# Mutating an antibody Fv against a Varibaculum UPF0237 protein

The target is the UPF0237 protein HMPREF1862_00231 from Varibaculum. The binding site is a largely helical surface bordered by loops, including a charged stretch near the N-terminus.

Target sequence: MKKPGSRNREIAGKERKLKHVKAIMTVTGIDHTGIIAAVSQALAQNQVNITNVSQTLMDEYFTMIMQLEFDENQIGLAQVQVAMAPVEEAERLVIKVQAEELFNAMHKL

Starting Fv: VH: EVKLLESGPGLVAPSESLSITCTISGFSHTNFFISWIRQPPGKGLEWLGVIAATGAKYFNSLFKSRLSITRDNSKSQVFLEMDSLQTDDTAMYYCAKLYDGDPMDYWGQGTSVTVSS VL: EIVMTQSPKFMSTSIGDRVNITCKATQNILDYVTWYQQKPGQSPQALIFLASDRSTGVPARFTGSGSGTDFTLTINNVKSEDLADYFCLQSNDLPYTFGSGTKLEIK

A model of the two together, with the target as the first chain:
């Protein structure tokens, strides 16, 4: 939810309140040492907070779901997606980040 | 005053490489993302990719195999390189800045690139 | 990738008219839509962020509405300086994708 903001920004010509975006990130790939560390480091470097983690191995397949929270006035959803691209390449992963509101609409009811 | 300015070769022969420089000035900080966009004559806009302040990159899959984006923060410059140009790569090329999570709010004036023999 | 279907492609209108330009996304993108104006010979300039938030200096006669998949840019009381191409952009998911554009002509 957005509230009217008072930050000195050049966006839209309006004051824009801080917006804390909740997102769901899914991580899949072939398991190896260092996946969680690499993912968590990239998120922390971009001021993205991890509020919950669920991780499972199915044979050699790594799967992880994370709940994220970040300030949209500092970094946007698509920019978080860009920030994860080096981790995808280096760790041979598939990483998908979606707004939590959108994820919930797909899976509830 | 915030400014982005593209500088490119103008004319490129088919099968050759393109290199464009985006020079950024007037910002009070350097923590910004730069996107590249092109517009073929009389056509719409095509988003090419983006580079973060940290150097993290994302490329449009259509161009990924021949596209490179790099930056030099000491010079406030971002570079677009594209290999194996063909005539359908003729376009106006723009750099644009993402600010505080919002999409492309500052655009350069663009630089025209023609691919012709 | 998310496809933005923009309509109409071309519109001819008179000064003082009301114009609606629409974009439809192939999936729910909440309010992550930006509208751009590109006057002849110029680079695009942002009009509306986040579906409805006007950019600095944009006249109030430009309004944006919609959420989810259906978005509208409305120009009230069209003026001669509104002759331009208009584009929507979705920024919900990478790659960013633009609508195909709307050319607005003034009679």
């Amino acid at each position: 939810m957005k509230k009217p903001g008072s930050r000195n920004r050049e966006i839209a010509g309006k004051e824009r309140k801080l917006k804390h975006v909740k997102a769901i990130m899914t991580v899949t790939g072939i398991d190896h040492t260092g996946i969680i560390a690499a993912v968590s480091q990239a998120l922390a470097q971009n001021q993205v907070n991890i509020t919950n983690v669920s991780q499972t191995l199915m044979d050699e397949y790594f799967t992880m779901i994370m709940q994220l929270e970040f300030d949209e006035n500092q970094i946007g959803l698509a920019q978080v997606q860009v920030a994860m691209a080096p981790v995808e390449e280096a760790e041979r992963l598939v990483i998908k980040v979606q707004a939590e509101e959108l994820f919930n609409a797909m899976h509830k009811l | 005053e915030v400014k982005l300015l593209e500088s490119g070769p103008g004319l490129v022969a088919p099968s050759e490489s393109l290199s464009i420089t985006c020079t950024i000035s007037g910002f009070s900080h350097t923590n910004f993302f730069i996107s590249w966009i092109r517009q073929p004559p009389g056509k719409g806009l095509e988003w090419l990719g983006v580079i973060a302040a940290t150097g993290a990159k994302y490329f449009n899959s259509l161009f990924k195999s021949r596209l490179s984006i790099t930056r030099d923060n000491s010079k406030s410059q971002v570079f677009l390189e594209m290999d194996s140009l063909q005539t359908d790569d003729t376009a106006m090329y723009y750099c644009a800045k993402l600010y505080d999570g919002d999409p492309m709010d500052y655009w350069g004036q663009g630089t025209s690139v023609t691919v012709s023999s | 990738e998310i496809v933005m279907t923009q309509s109409p492609k071309f519109m001819s209108t008179s000064i003082g008219d009301r114009v609606n330009i629409t974009c439809k996304a192939t999936q729910n993108i909440l309010d992550y839509v930006t509208w751009y104006q590109q006057k002849p010979g110029q680079s695009p300039q942002a009009l509306i962020f986040l579906a409805s938030d006007r950019s600095t200096g944009v006249p109030a006669r430009f309004t944006g509405s919609g959420s989810g998949t259906d978005f509208t840019l409305t120009i009230n009381n069209v003026k001669s300086e509104d002759l331009a191409d208009y584009f929507c952009l979705q920024s919900n998911d990478l790659p960013y994708t633009f609508g195909s554009g709307t050319k607005l002509e003034i009679k």

All structures and binding effects described here are computed, not measured. Numbering is sequential along each chain, with no antibody scheme applied, and binder residues are labelled heavy or light.

At the start, heavy Phe33 and Val50 and light Leu94 and Tyr96 gather around the target helix bearing Ala78, Gln79, Gln81 and Val82. Each candidate is made from, and compared with, the template, meaning the best design so far.

## Heavy Ala56Gly and light Leu30Met

Put simply, heavy Ala56Gly with light Leu30Met is predicted to make the binder stick less tightly. In the template, heavy Ala56 rests against target Pro86, and light Leu30 against target Glu101. The candidate cannot be placed reliably, so its contacts are unknown. Losing the alanine methyl or exchanging leucine for a more flexible chain could loosen either contact.

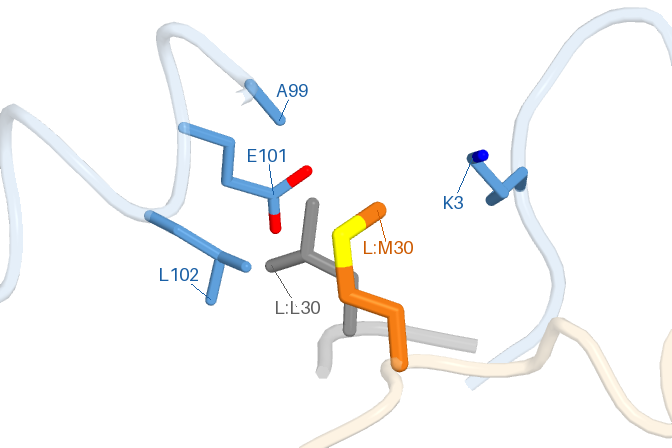
Light Leu30Met, with the old side chain gray, the new one orange, and target residues including Glu101 and Leu102 blue. The close-ups each come from a single predicted structure, whose polar contacts are dashed; the text goes by what most predictions agree on, which may be fewer bonds.

## Heavy Tyr106His and light Tyr32Ser

With heavy Tyr106His and light Tyr32Ser, the candidate ranks below the template in predicted binding. Light Tyr32 hydrogen-bonds to target Glu72 and lies against both it and Leu77, whereas heavy Tyr106 has no steady contact. The new pose is uncertain. Serine is probably too short to replace the ring, though the mutations are not separated.

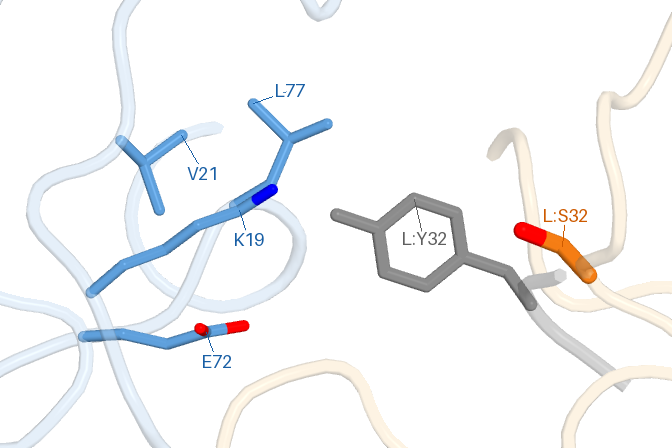
Light Tyr32Ser beside target Val21, Glu72 and Leu77.

## Heavy Tyr99Met

The computed binding call for heavy Tyr99Met is essentially no change. The tyrosine in this CDR-H3 position leans on target Ile11, while methionine only grazes target Gln79. The aromatic contact therefore looks dispensable. The template keeps its tyrosine.

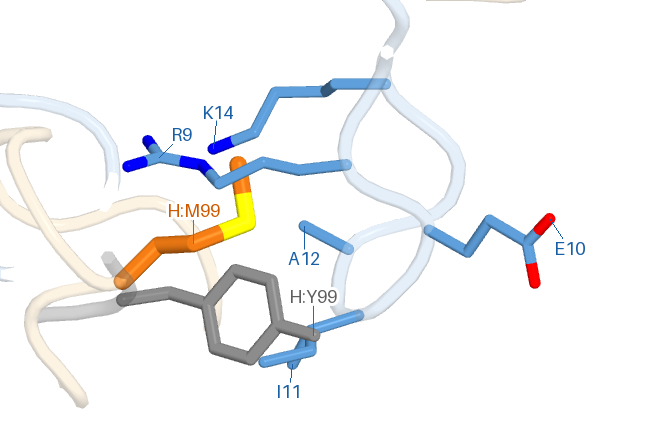
Heavy Tyr99Met near target Arg9, Ile11 and Lys14.

## Light Leu94Phe

Light Leu94Phe seems to diminish predicted affinity. This CDR-L3 leucine fits against target Ala78, Gln81 and Val82, and its backbone hydrogen-bonds to Gln81. No dependable pose emerges with phenylalanine. A rigid, larger ring may fit this helical surface poorly despite being hydrophobic.

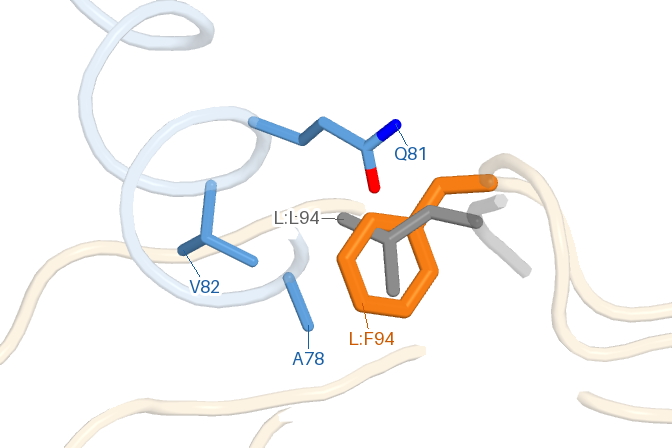
Light Leu94Phe with target Ala78, Gln81 and Val82.

## Heavy Ala56Ser and heavy Tyr58His

Heavy Ala56Ser and Tyr58His together are expected to loosen the binder's hold. In the template's CDR-H2, Ala56 meets target Pro86 and Tyr58 brushes target Val82. The candidate's placement is unresolved. Both mutations bring more polar side chains toward a nonpolar patch, which may explain the loss.

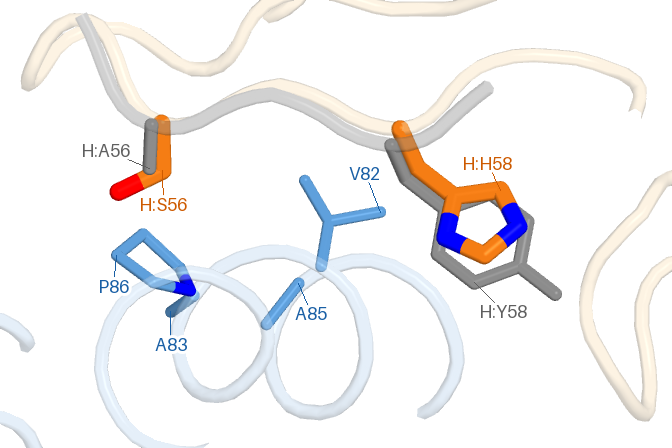
Heavy Ala56Ser and Tyr58His near target Val82 and Pro86.

## Heavy Val50Gln and light Phe49Tyr

With heavy Val50Gln and light Phe49Tyr, predicted binding falls far below the template's. Heavy Val50 sits against target Val82, while light Phe49, in the framework, makes no lasting target contact. There is no trustworthy new pose. Forcing a longer, polar amide into a valine-to-valine contact is a plausible cause, but the light mutation may contribute.

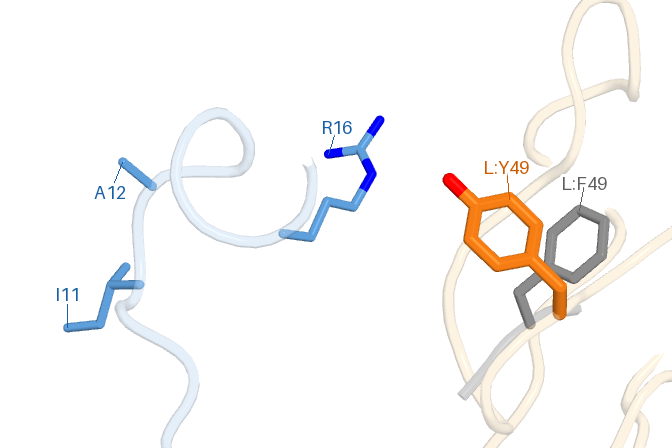
Light Phe49Tyr with target Ile11, Ala12 and Arg16.

## Heavy Tyr99Met and light Ser52Asp

The computed binding call for heavy Tyr99Met with light Ser52Asp is a gain, and both enter the template. Heavy Met99 again trades contact with target Ile11 for a faint touch on Gln79. Light position 52, in CDR-L2, has no steady contact before or after. Elsewhere, heavy Asp100 gains contact with target Arg9, and light Tyr32 loses its packing against target Glu72.

Since heavy Tyr99Met alone is neutral, light Ser52Asp appears to make the difference, by itself or in combination. Its negative charge might suit the target's basic N-terminal stretch, but no direct contact shows this.

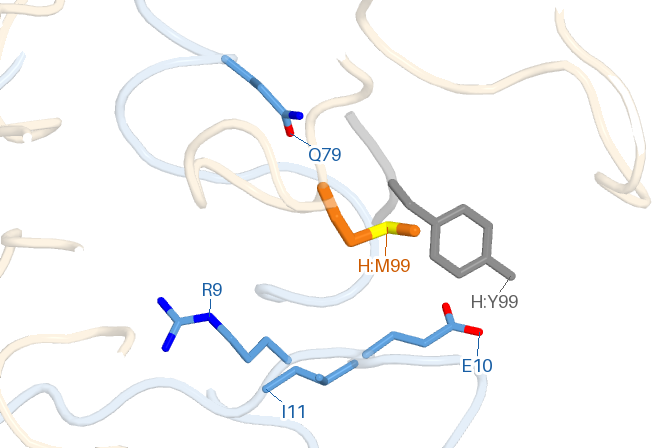
Heavy Tyr99Met with target Arg9, Ile11 and Gln79.

## Heavy Val50Phe and light Thr56Tyr

Heavy Val50Phe with light Thr56Tyr seems to diminish modelled affinity sharply. In the template, heavy Val50 contacts target Val82 and light Thr56 contacts target Lys14; the candidate finds no convincing pose. Both larger replacements at heavy position 50, polar and aromatic, accompany large losses. This suggests limited room, although each comes with a second mutation.

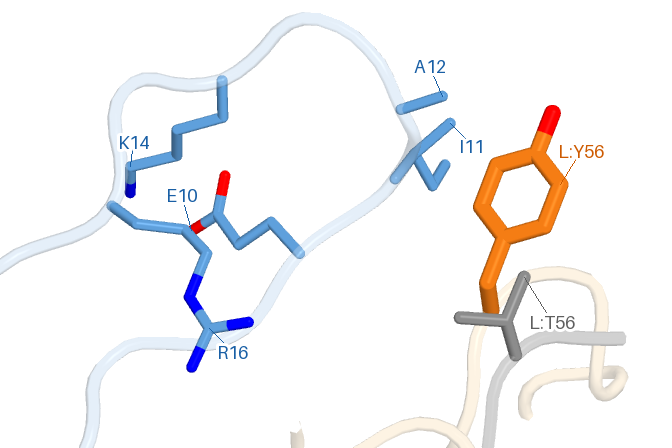
Light Thr56Tyr near target Ile11, Lys14 and Arg16.

## Heavy Asp100Asn

Put simply, heavy Asp100Asn is predicted to make the binder stick more tightly, and it joins the template. The aspartate lies against target Arg9 and Asn73, with a backbone hydrogen bond to Gln79. Asparagine lies against target Ile11 and Asn73. A neutral amide of similar size may be easier to bury here than a carboxylate that forms no salt bridge.

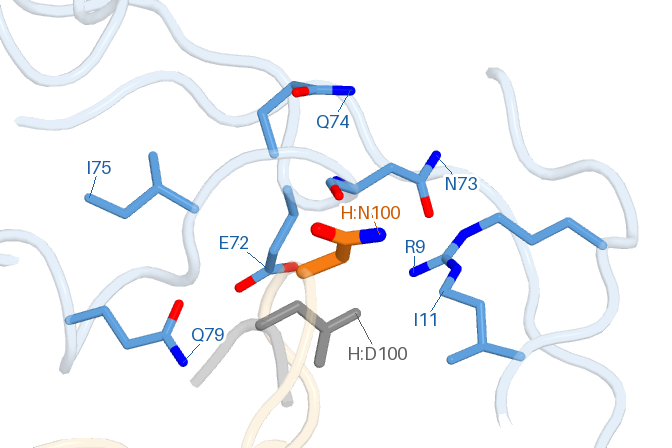
Heavy Asp100Asn among target Arg9, Ile11, Asn73 and Gln79.

## Light Tyr32Phe

With light Tyr32Phe, the candidate is predicted to rank below the template as a binder. Removing this CDR-L1 hydroxyl removes the hydrogen bond to target Glu72, and the ring now only skims Glu72 and Leu77. The pose shifts, bringing heavy Leu98 against target Gln79 but breaking the bond from the heavy Gly101 backbone to that residue. The hydroxyl probably helps position the binder; serine also has one, but lacks the reach.

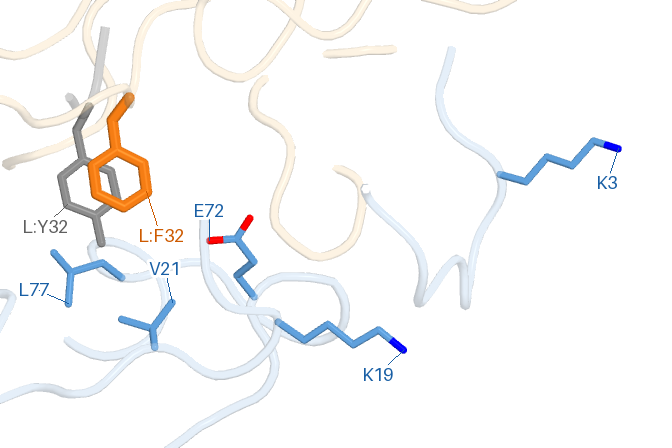
Light Tyr32Phe beside target Lys19, Glu72 and Leu77.

## Light Leu94Gln

The predicted binding call for light Leu94Gln is a loss. Leucine's packing against target Ala78 and Gln81 gives way to contact with Val82 and a backbone hydrogen bond to Gln81. As the pose moves, light Asp93 gains a hydrogen bond to target Gln81, while heavy Gly101 loses its backbone bond to target Gln79. Taken with the phenylalanine result, this suggests that both leucine's shape and its nonpolar character matter.

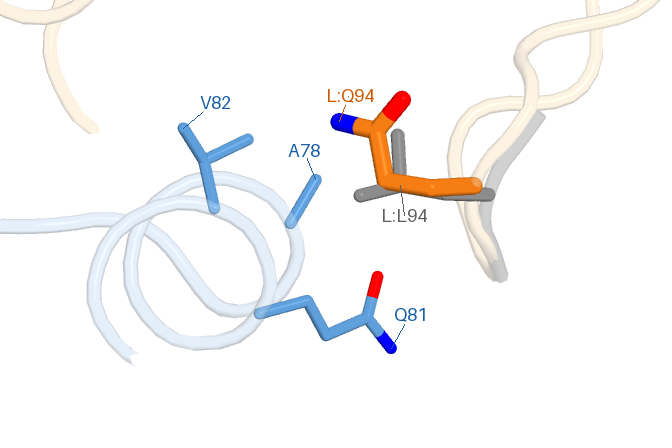
Light Leu94Gln with target Ala78, Gln81 and Val82.

## Heavy Leu98Glu and heavy Asp102Gly

Heavy Leu98Glu with heavy Asp102Gly seems to enhance predicted affinity greatly, and both are carried forward. Heavy Leu98 scarcely reaches target Gln79, whereas glutamate hydrogen-bonds to it. Heavy Asp102 gives up its salt bridge to target Arg16, leaving a glycine that brushes Gln79. In the shifted pose, the heavy Met99 backbone also bonds to target Gln79 and heavy Tyr58 settles against target Val82, while light Tyr32 leaves target Leu77.

A carboxylate is a good acceptor for a glutamine amide, and glycine may let CDR-H3 close around it. The pair also relocates a negative charge without changing the net charge. Neither mutation can be credited alone.

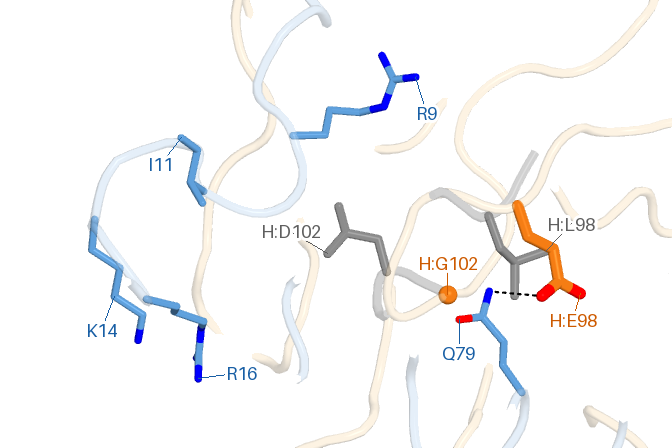
Heavy Leu98Glu and Asp102Gly with target Ile11, Arg16 and Gln79.

## Heavy Pro103Glu

Heavy Pro103Glu is expected to make the binder hold less tightly. Neither side chain contacts the target steadily, yet the pose moves. Heavy Asn100 gains hydrogen bonds to the target backbone at Asn73 and Gly76, while heavy Gly101 loses its bond to target Gln79. Proline may act indirectly by holding CDR-H3 in shape.

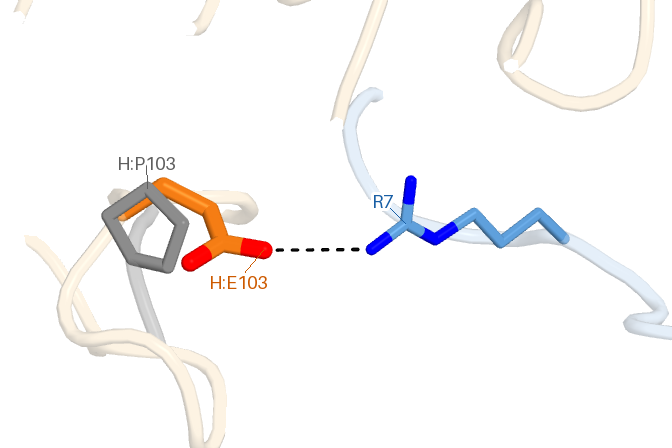
Heavy Pro103Glu with target Arg7.

## Heavy Tyr58Ser and light Val33Leu

With heavy Tyr58Ser and light Val33Leu, the candidate ranks about level with the template in predicted binding, and neither is kept. Serine retains only a trace of tyrosine's contact with target Val82. Light position 33 has no steady contact in either form. The ring at heavy position 58 seems optional, unless the light mutation compensates.

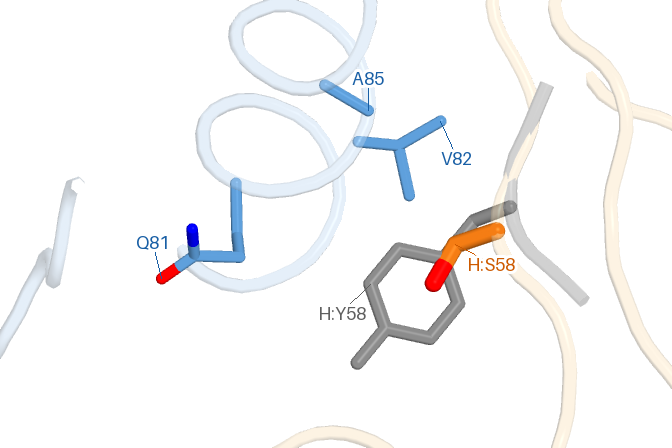
Heavy Tyr58Ser near target Gln81, Val82 and Ala85.

## Heavy Tyr58Ser and light Asn92Phe

The computed binding call for heavy Tyr58Ser with light Asn92Phe is a loss. Heavy Ser58 again only grazes target Val82. Light Phe92 presses against target Leu77 and Leu102, which asparagine hardly reaches. However, the pose shifts, light Leu30 loses target Leu102, and light Tyr32 loses its hydrogen bond to target Glu72. Because heavy Tyr58Ser is tolerated in the previous pairing, the new ring is the likelier cause, perhaps by displacing its neighbours.

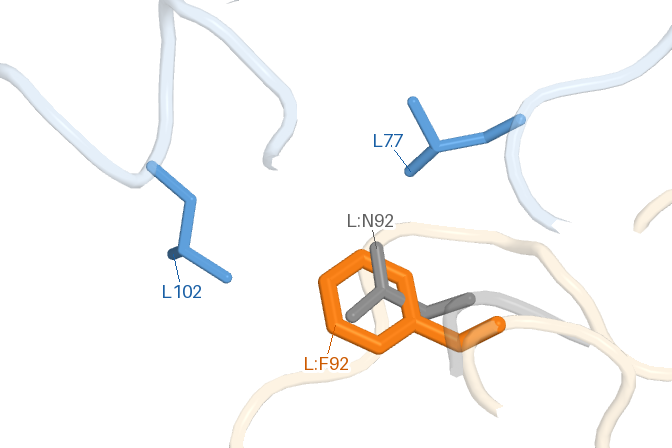
Light Asn92Phe beside target Leu77 and Leu102.

## The resulting design

The best design carries heavy Leu98Glu, Tyr99Met, Asp100Asn and Asp102Gly, together with light Ser52Asp. Its predicted binding is far better than the starting Fv's, and its interface is modelled with confidence.

Final Fv: VH: EVKLLESGPGLVAPSESLSITCTISGFSHTNFFISWIRQPPGKGLEWLGVIAATGAKYFNSLFKSRLSITRDNSKSQVFLEMDSLQTDDTAMYYCAKEMNGGPMDYWGQGTSVTVSS VL: EIVMTQSPKFMSTSIGDRVNITCKATQNILDYVTWYQQKPGQSPQALIFLADDRSTGVPARFTGSGSGTDFTLTINNVKSEDLADYFCLQSNDLPYTFGSGTKLEIK

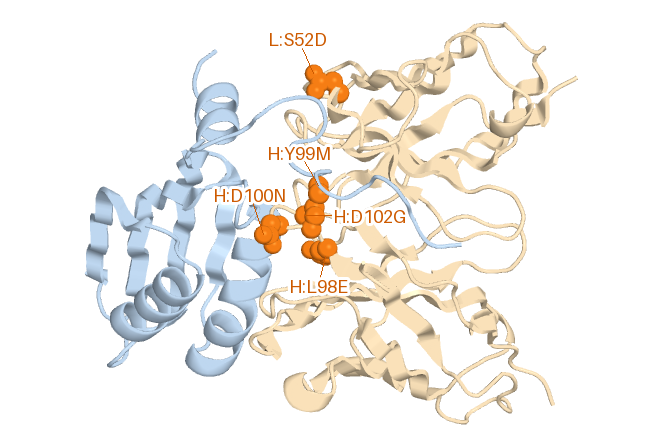
The final complex, with the target pale blue, the binder pale orange and the mutated side chains as orange spheres.

## What this target wants from a binder

The predictions favor a CDR-H3 that surrounds target Gln79 with hydrogen bonds, here from the heavy Glu98 side chain and the backbones of heavy Met99 and Gly101. The preferred loop has a neutral amide at heavy 100, glycine at 102 alongside that glutamate, and proline at 103. Heavy 102 need not form a salt bridge with target Arg16, which pairs with light Asp31 in the final model.

Along the helix, they favor compact nonpolar side chains: heavy Val50 and Ala56 at the target's Val82 and Pro86 patch, and light Leu94 at target Ala78 and Gln81. The rings of heavy Phe33 and light Tyr96 also cover this helix, though neither is varied. Light position 32 does best as tyrosine, whose hydroxyl reaches target Glu72.

They argue against enlarging heavy Val50, replacing light Leu94 with a ring or an amide, and, less certainly, altering heavy Ala56 or adding bulk at light 92. New contacts do not pay off in the candidates that give up existing hydrogen bonds to target Glu72 or from heavy Gly101 to target Gln79.